Side-chain swaps in a minibinder directed at FlhB

The target was the flagellar biosynthetic protein FlhB from Methylobacterium.

Target sequence: MILANPTHYAIALRYDQGENDAPMVLAKGKDLIALRIREIAEKHRIEVVIDKALTRAMYDHVEVDRAIPAEFYRAVANLLVYVITRKGR

Starting binder sequence: MSEEEVDEALYEAILEFIDEASKAVARGDLEDVEEALEKTKKKALEILKRANGGDEEEIRERLQKLSFLLKFLLKVLKAEAES

In silico complex, binder last:
Amino acid sequence: MILANPTHYAIALRYDQGENDAPMVLAKGKDLIALRIREIAEKHRIEVVIDKALTRAMYDHVEVDRAIPAEFYRAVANLLVYVITRKGR
Amino acid sequence: MSEEEVDEALYEAILEFIDEASKAVARGDLEDVEEALEKTKKKALEILKRANGGDEEEIRERLQKLSFLLKFLLKVLKAEAES
């Protein structure tokens, strides 16, 4: 799943495997890197969720190869409920 | 079942899980937490079998992602109870 603020920020999360039972940050980027992350996601049909406020709030507080911070658990959990209950749509 | 009916049934099962698990966490009842988890996994399996017929690989993949989500939701509920 990719969290995006359209052209400014993108955060790639892994949520189907891993330790600690929390989503892991695979990548993050802003500006040109964010666009590249979204391009790759679209090519591989990875779900992209547009959430300007959450993406902006998370961007400076997440680290690549680490679980998301606890303060974002509820917001990310709510998005995952939506993504997982909708079969690739 | 239509795709929309499957989506709604899965969503409702997750809402029931959240309600049951949050109450069990509030009581400190670890046995009821595990019971809620297993009950929800069984219900989701039935829903996915009815929707996908015999596509066992797709059912397994969706159930694995759902299992992760339920464990993550438990982590969220426990963290919120501690604050």
């Amino acid at each position: 799943m990719i969290l995006a603020n359209p052209t400014h920020y993108a955060i790639a999360l892994r949520y189907d495997q891993g330790e600690n039972d929390a989503p892991m940050v695979l990548a993050k980027g802003k500006d040109l890197i964010a666009l590249r992350i979204r391009e790759i996601a679209e090519k591989h049909r990875i779900e992209v969720v547009i959430d300007k406020a959450l993406t902006r709030a998370m961007y400076d507080h997440v680290e690549v190869d680490r679980a998301i911070p606890a303060e974002f658990y509820r917001a990310v959990a709510n998005l995952l409920v939506y993504v997982i209950t909708r079969k690739g749509r | 079942m239509s795709e929309e009916e499957v989506d709604e049934a899965l969503y409702e099962a997750i809402l029931e899980f959240i309600d049951e698990a949050s109450k069990a966490v509030a009581r400190g009842d670890l046995e009821d937490v595990e019971e809620a988890l297993e009950k929800t996994k069984k219900k989701a399996l039935e829903i996915l079998k009815r929707a996908n017929g015999g596509d066992e690989e797709e059912i397994r993949e969706r159930l694995q992602k759902l299992s992760f989500l339920l464990k993550f939701l438990l982590k969220v509920l426990k963290a919120e109870a501690e604050s």

All structures and binding effects described here were predicted by computation, and none was measured in a laboratory.

1. The first step applied Y11F/E16D/S83Q to the starting design, which served as the initial reference. Tyr11, on binder helix 1, rested against target Val81, while Glu16 and the terminal Ser83 made no lasting contact. Predicted binding was unchanged, and the swaps were not kept. Phe11 still met Val81, which suggested that this contact needed the ring but not its hydroxyl.

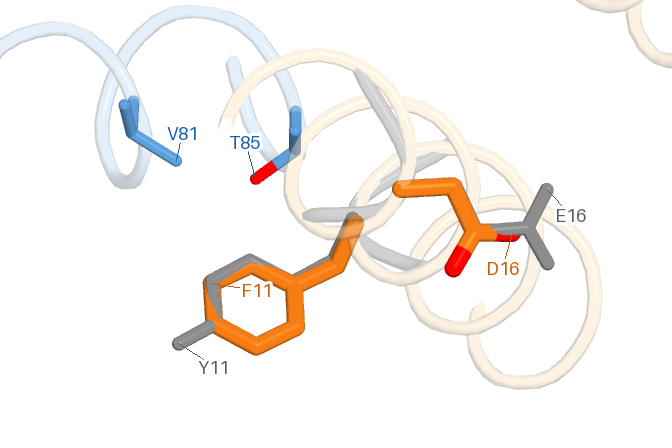
Y11F and E16D with target Val81 and Thr85, showing old side chains in gray, new ones in orange and target residues in blue. Throughout, dashed lines are the polar contacts of just the one model drawn; some don't hold up in repeat predictions, and the text doesn't count them.

2. V76Y enlarged the binder's Val76, a helix 3 residue lying against target Tyr73 and Arg74. Computed binding went down. The tyrosine kept those neighbors, but the salt bridges from binder Glu80 to target Arg74 and from binder Glu3 to target Arg89 disappeared. The bulky ring may have shifted how the binder sat.

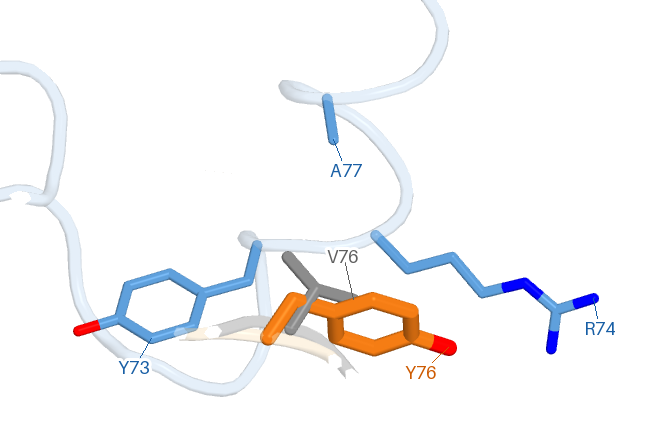
V76Y with target Tyr73, Arg74 and Ala77.

3. F72L replaced a helix 3 ring seated among target Ala22, Pro23, Tyr73, Val76, Ala77 and Leu80. The variant was predicted to bind more weakly. Leucine no longer reached Ala22 or Leu80, and although nearby binder residues picked up contacts with Ala77 and Leu80, helix 1 lost its hold on target Thr85 and Arg89. The smaller side chain probably underfilled this largely nonpolar pocket.

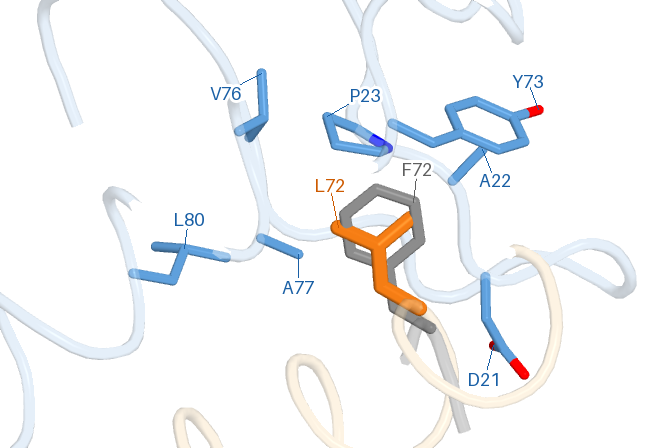
F72L with target Ala22, Pro23, Tyr73, Val76, Ala77 and Leu80.

4. L15Q put a polar amide on helix 1 in place of a leucine that had no stable target partner. Predicted binding improved, and this design became the reference. Gln15 only grazed target Val81, but binder Glu8 formed a salt bridge with target Lys87, and binder Tyr11 reached target Tyr82 and Lys87. Binder Asp7 and Arg62 gave up contacts with target Arg89 and Lys87, respectively. The benefit seemed indirect, perhaps a resettling of helix 1.

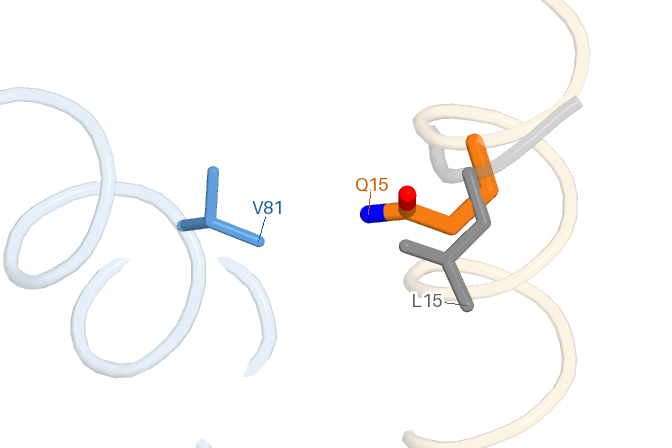
L15Q with target Val81.

5. K65E/F72G/V76F altered helix 3, where Lys65 lay against target Tyr15, Asp16 and Ile84, Phe72 filled its pocket, and binder Val76 met target Tyr73 and Arg74. The design ranked far lower than the reference. It could not be placed reliably on the target. An emptied pocket, a helix-weakening glycine, a negative charge near Asp16 and extra bulk at position 76 were all plausible causes, and they could not be separated.

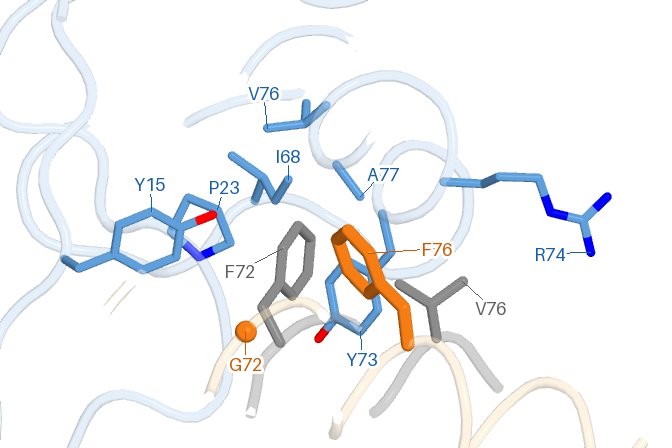
F72G and V76F with target Tyr15, Pro23, Tyr73, Arg74 and Ala77.

6. F72L was tried again, now with Gln15 present and the ring still spanning the pocket from target Ala22 to Leu80. Predicted binding was reduced. Leu72 retained only target Pro23, Tyr73 and Ala77. Binder Leu69 and Leu73 again closed in on Ala77, while binder Leu10 again left target Thr85, so local rearrangement apparently could not make up for the missing ring.

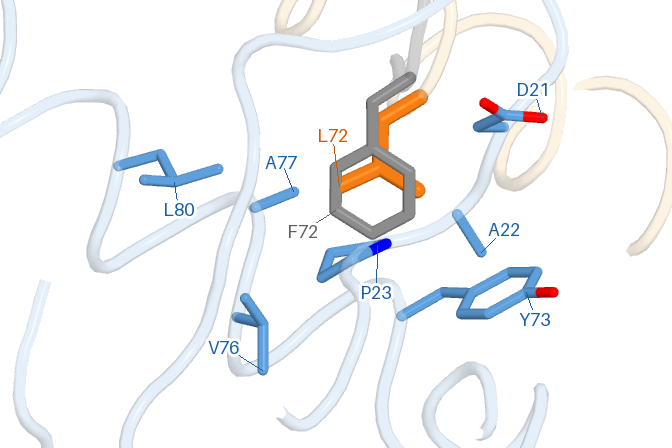
F72L with target Asp21, Ala22, Pro23, Tyr73, Val76, Ala77 and Leu80.

7. A79V enlarged an alanine near the end of helix 3 that made no persistent contact with the target. Computed binding went up, and the swap joined the reference. Val79 now leaned on target Tyr73, a ring already bordered by binder residues 72, 75 and 76. The added methyl groups likely extended this nonpolar patch without disturbing its other contacts.

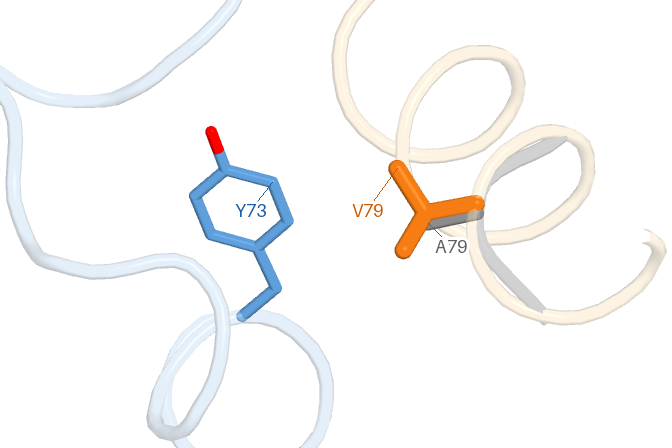
A79V with target Tyr73.

8. L66A shortened a helix 3 leucine that touched target Ile84. The variant ranked about level with the reference and was not adopted. Ala66 scarcely reached Ile84, and binder Tyr11 lost target Tyr82, so neither contact appeared to contribute much.

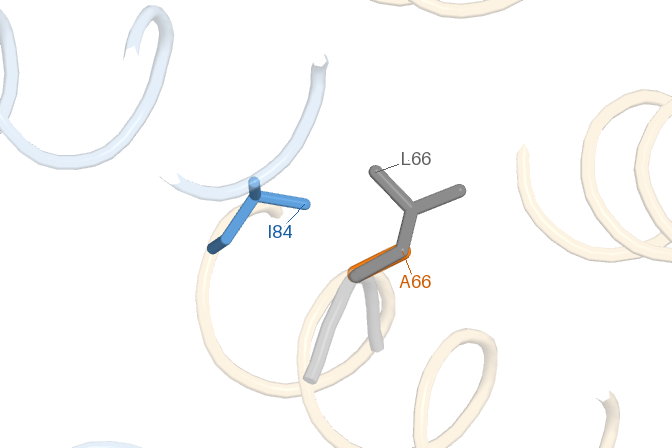
L66A with target Ile84.

9. Q64F/F68L/F72V changed a stretch of helix 3. Binder Gln64 had hydrogen-bonded to the backbone of target Asp16, Phe68 had covered target loop residues Tyr15, Gln17, Ala22 and Pro23, and Phe72 had occupied the adjoining pocket. The result was expected to be a much weaker binder. No dependable bound structure emerged. Shrinking the neighboring rings probably stripped away much of the buried surface, although no single swap could be blamed from this step.

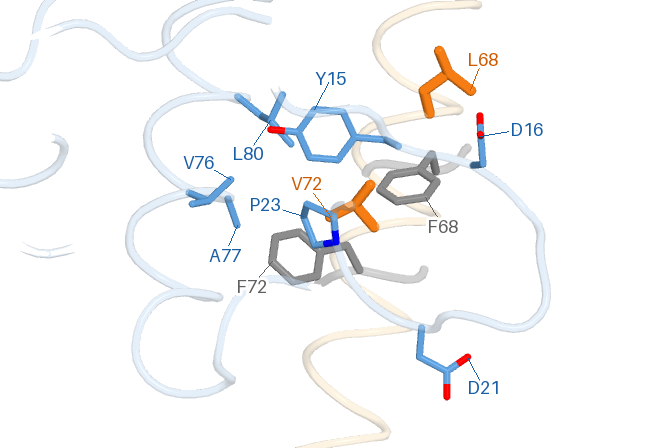
F72V and F68L with target Tyr15, Asp21, Pro23, Val76 and Leu80.

10. L69I moved the branch point of a helix 3 side chain nestled against target Leu80, Val81 and Ile84. The design ranked lower. Ile69 exchanged Val81 for target Tyr15, while binder Glu8 and Tyr11 lost their contacts with target Lys87. Since leucine and isoleucine are equal in size, shape was the likely cause, with branching next to the backbone limiting the reach toward Val81.

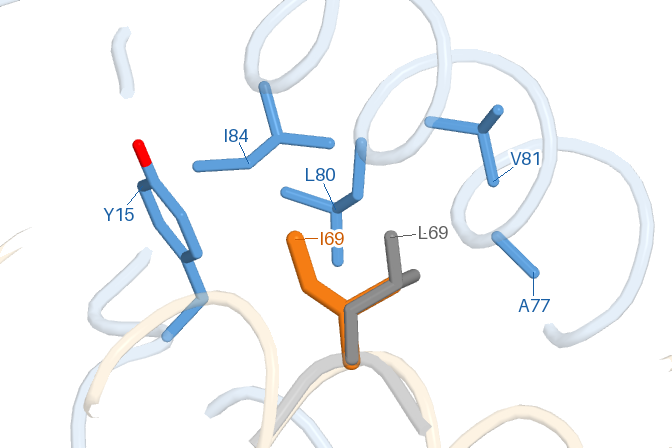
L69I with target Tyr15, Leu80, Val81 and Ile84.

11. L69F placed a ring at the same site, where leucine met target Leu80, Val81 and Ile84. Computed binding held steady, and leucine stayed in the reference. Phe69 preserved those contacts and added target Ala77, but binder Lys65 and Lys75 lost target Ile84 and Ala22, respectively. The site seemed to tolerate a larger nonpolar group that still reached Val81.

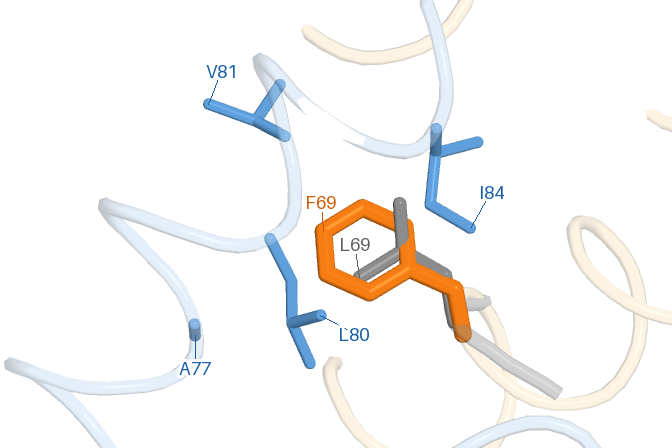
L69F with target Ala77, Leu80, Val81 and Ile84.

12. I14Q introduced an amide on helix 1 where isoleucine had pressed against target Val81. Predicted binding was sharply reduced. Gln14 only brushed target Val81 and Thr85, and binder Glu8 and Tyr11 let go of target Lys87. Valine's side chain offers an amide no hydrogen-bond partner, so the swap probably removed a nonpolar anchor for helix 1.

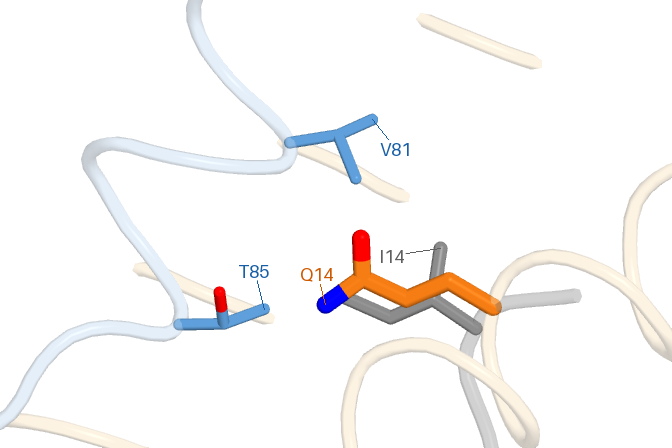
I14Q with target Val81 and Thr85.

13. Q64R/K71R/V76T ran along helix 3. Gln64 had bonded to the backbone of target Asp16, Lys71 had just reached target Asp21, and binder Val76 had sat against target Tyr73 and Arg74. This design was predicted to bind more tightly and became the reference. Arg64 lost the hydrogen bond, Arg71 settled against Asp21, and Thr76 kept valine's partners. Arginine may have suited the acidic loop, and threonine the partly polar surface by Arg74, but the individual contributions were unresolved.

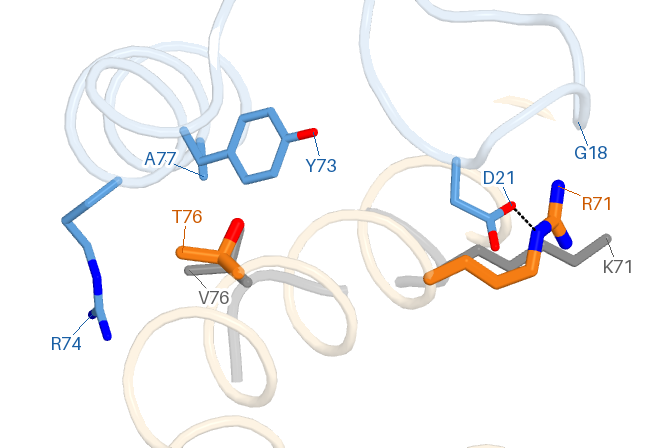
V76T and K71R with target Asp21, Tyr73 and Arg74.

14. L77Y replaced a helix 3 leucine in marginal contact with target Arg74. There was no real change in computed binding, and the reference stood. Tyr77 made equally little contact, as might be expected at the rim of the interface.

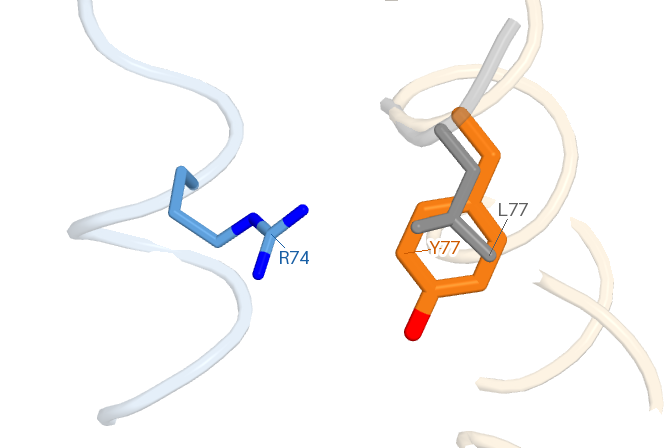
L77Y with target Arg74.

15. E61H removed a negative charge on helix 3 that lay close to the similarly charged target Asp16. The variant ranked about the same and was set aside. His61 found no regular partner, and binder Arg62 lost its hydrogen bond to the backbone of target Ile84. Either the repulsion was mild, or this loss offset its relief.

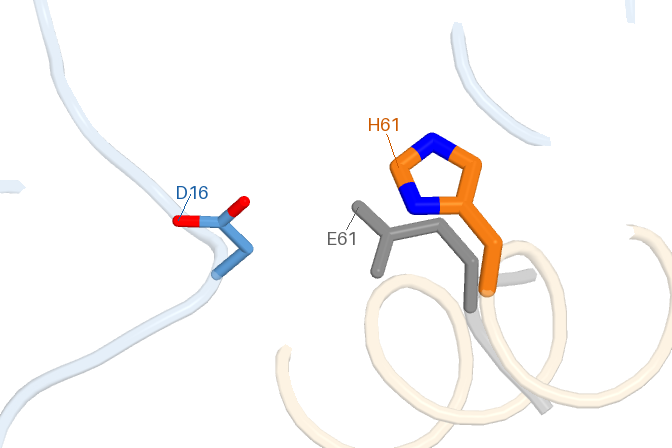
E61H with target Asp16.

16. E8D shortened a helix 1 glutamate that had no consistent target contact in the current reference. The swap left predicted binding unchanged and was not retained. Asp8 did form a salt bridge with target Lys87, but such a pair may gain little where water competes for the charges.

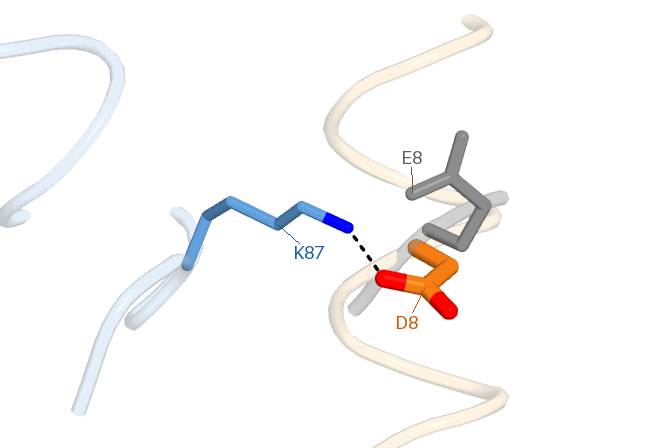
E8D with target Lys87.

17. F72V, made alone, replaced the ring enclosed by target Asp21, Ala22, Pro23, Tyr73, Val76, Ala77 and Leu80. Computed binding went down steeply. The model gave no trustworthy placement from which to read new contacts. Valine is smaller than leucine and less suited to a helix, which could explain why it cost more than F72L had.

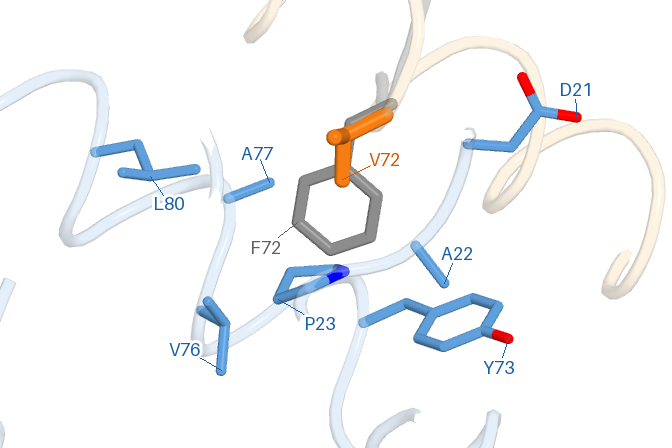
F72V with target Ala22, Pro23, Tyr73, Val76, Ala77 and Leu80.

18. L10A/A51S/T76V involved each binder helix. Leu10 had rested on target Thr85, Ala51 in helix 2 had no lasting target contact, and Thr76 had met target Tyr73 and Arg74. The variant was predicted to bind far more weakly. Ala10 hardly reached Thr85, Ser51 remained unengaged, and the restored valine kept threonine's neighbors. Binder Arg62 also lost its bond to the backbone of target Ile84. Looser packing of helix 1 was a reasonable explanation, though the other swaps may have contributed.

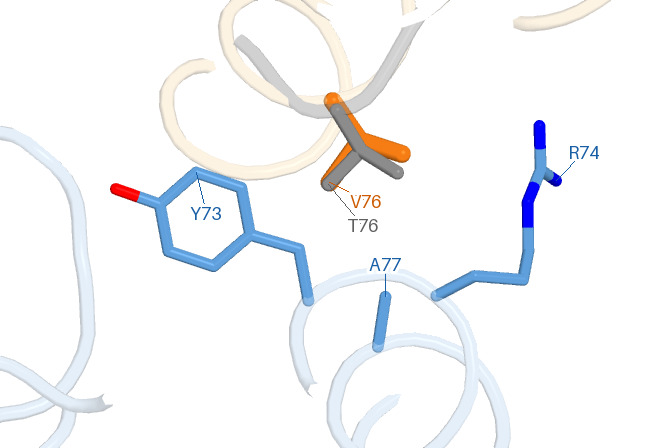
T76V with target Tyr73, Arg74 and Ala77.

19. K65W put a large ring on helix 3 where lysine had stretched along target Tyr15 and Asp16. The design ranked much lower. Trp65 kept Tyr15 and gained target Ile84 but lost Asp16, and a new salt bridge from binder Asp7 to target Arg86 did not compensate. A flexible, positive side chain probably suited this acidic loop better than a rigid, neutral one.

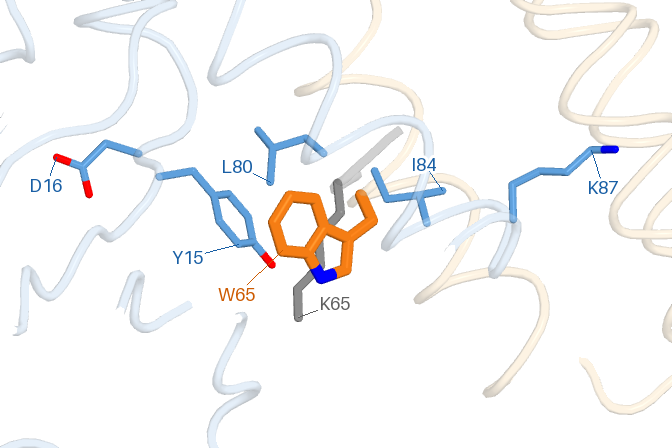
K65W with target Tyr15, Asp16 and Ile84.

The best design overall was the reference established in step 13, carrying L15Q/Q64R/K71R/V76T/A79V. It ranked far higher than the starting design, and its interface was predicted with confidence.

Final binder sequence: MSEEEVDEALYEAIQEFIDEASKAVARGDLEDVEEALEKTKKKALEILKRANGGDEEEIRERLRKLSFLLRFLLKTLKVEAES

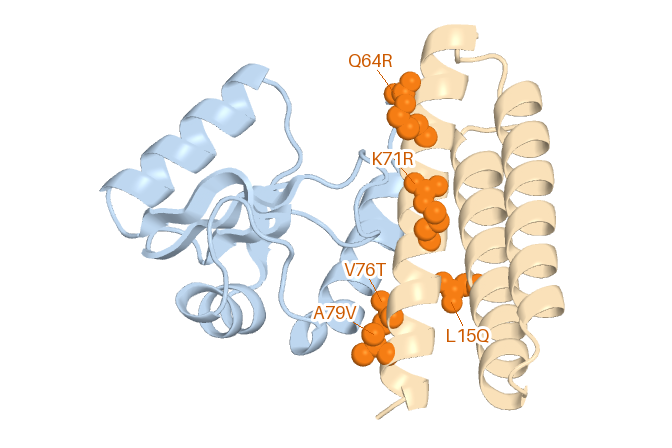
The final complex, with the target in pale blue, the binder in pale orange and the side chains that differ from the start as orange spheres.

Taken together, the predictions favored a nonpolar face on binder helix 3, set between the target's loop from Tyr15 to Pro23 and its helix from Tyr73 to Ile84. Binder Phe72 was central, since leucine reduced predicted binding and valine reduced it greatly. Binder Phe68 covered the loop, although it was never swapped alone. Position 69 accepted leucine or phenylalanine, which reached target Val81, and valine at position 79 usefully extended the face to target Tyr73. On helix 1, the predictions favored nonpolar Ile14 against Val81, glutamine at the peripheral position 15 and, less certainly, Leu10 against target Thr85.

Around this core, the predictions preferred lysine to tryptophan at binder position 65 and a compact residue at position 76, while Arg64, Arg71 and Thr76 were supported only as a group. Adding a salt bridge at position 8 or removing a like charge at position 61 brought no computed gain. The changes they argued against were shrinking Phe72, making Ile14 polar, placing isoleucine at position 69, and introducing large rings at positions 65 or 76.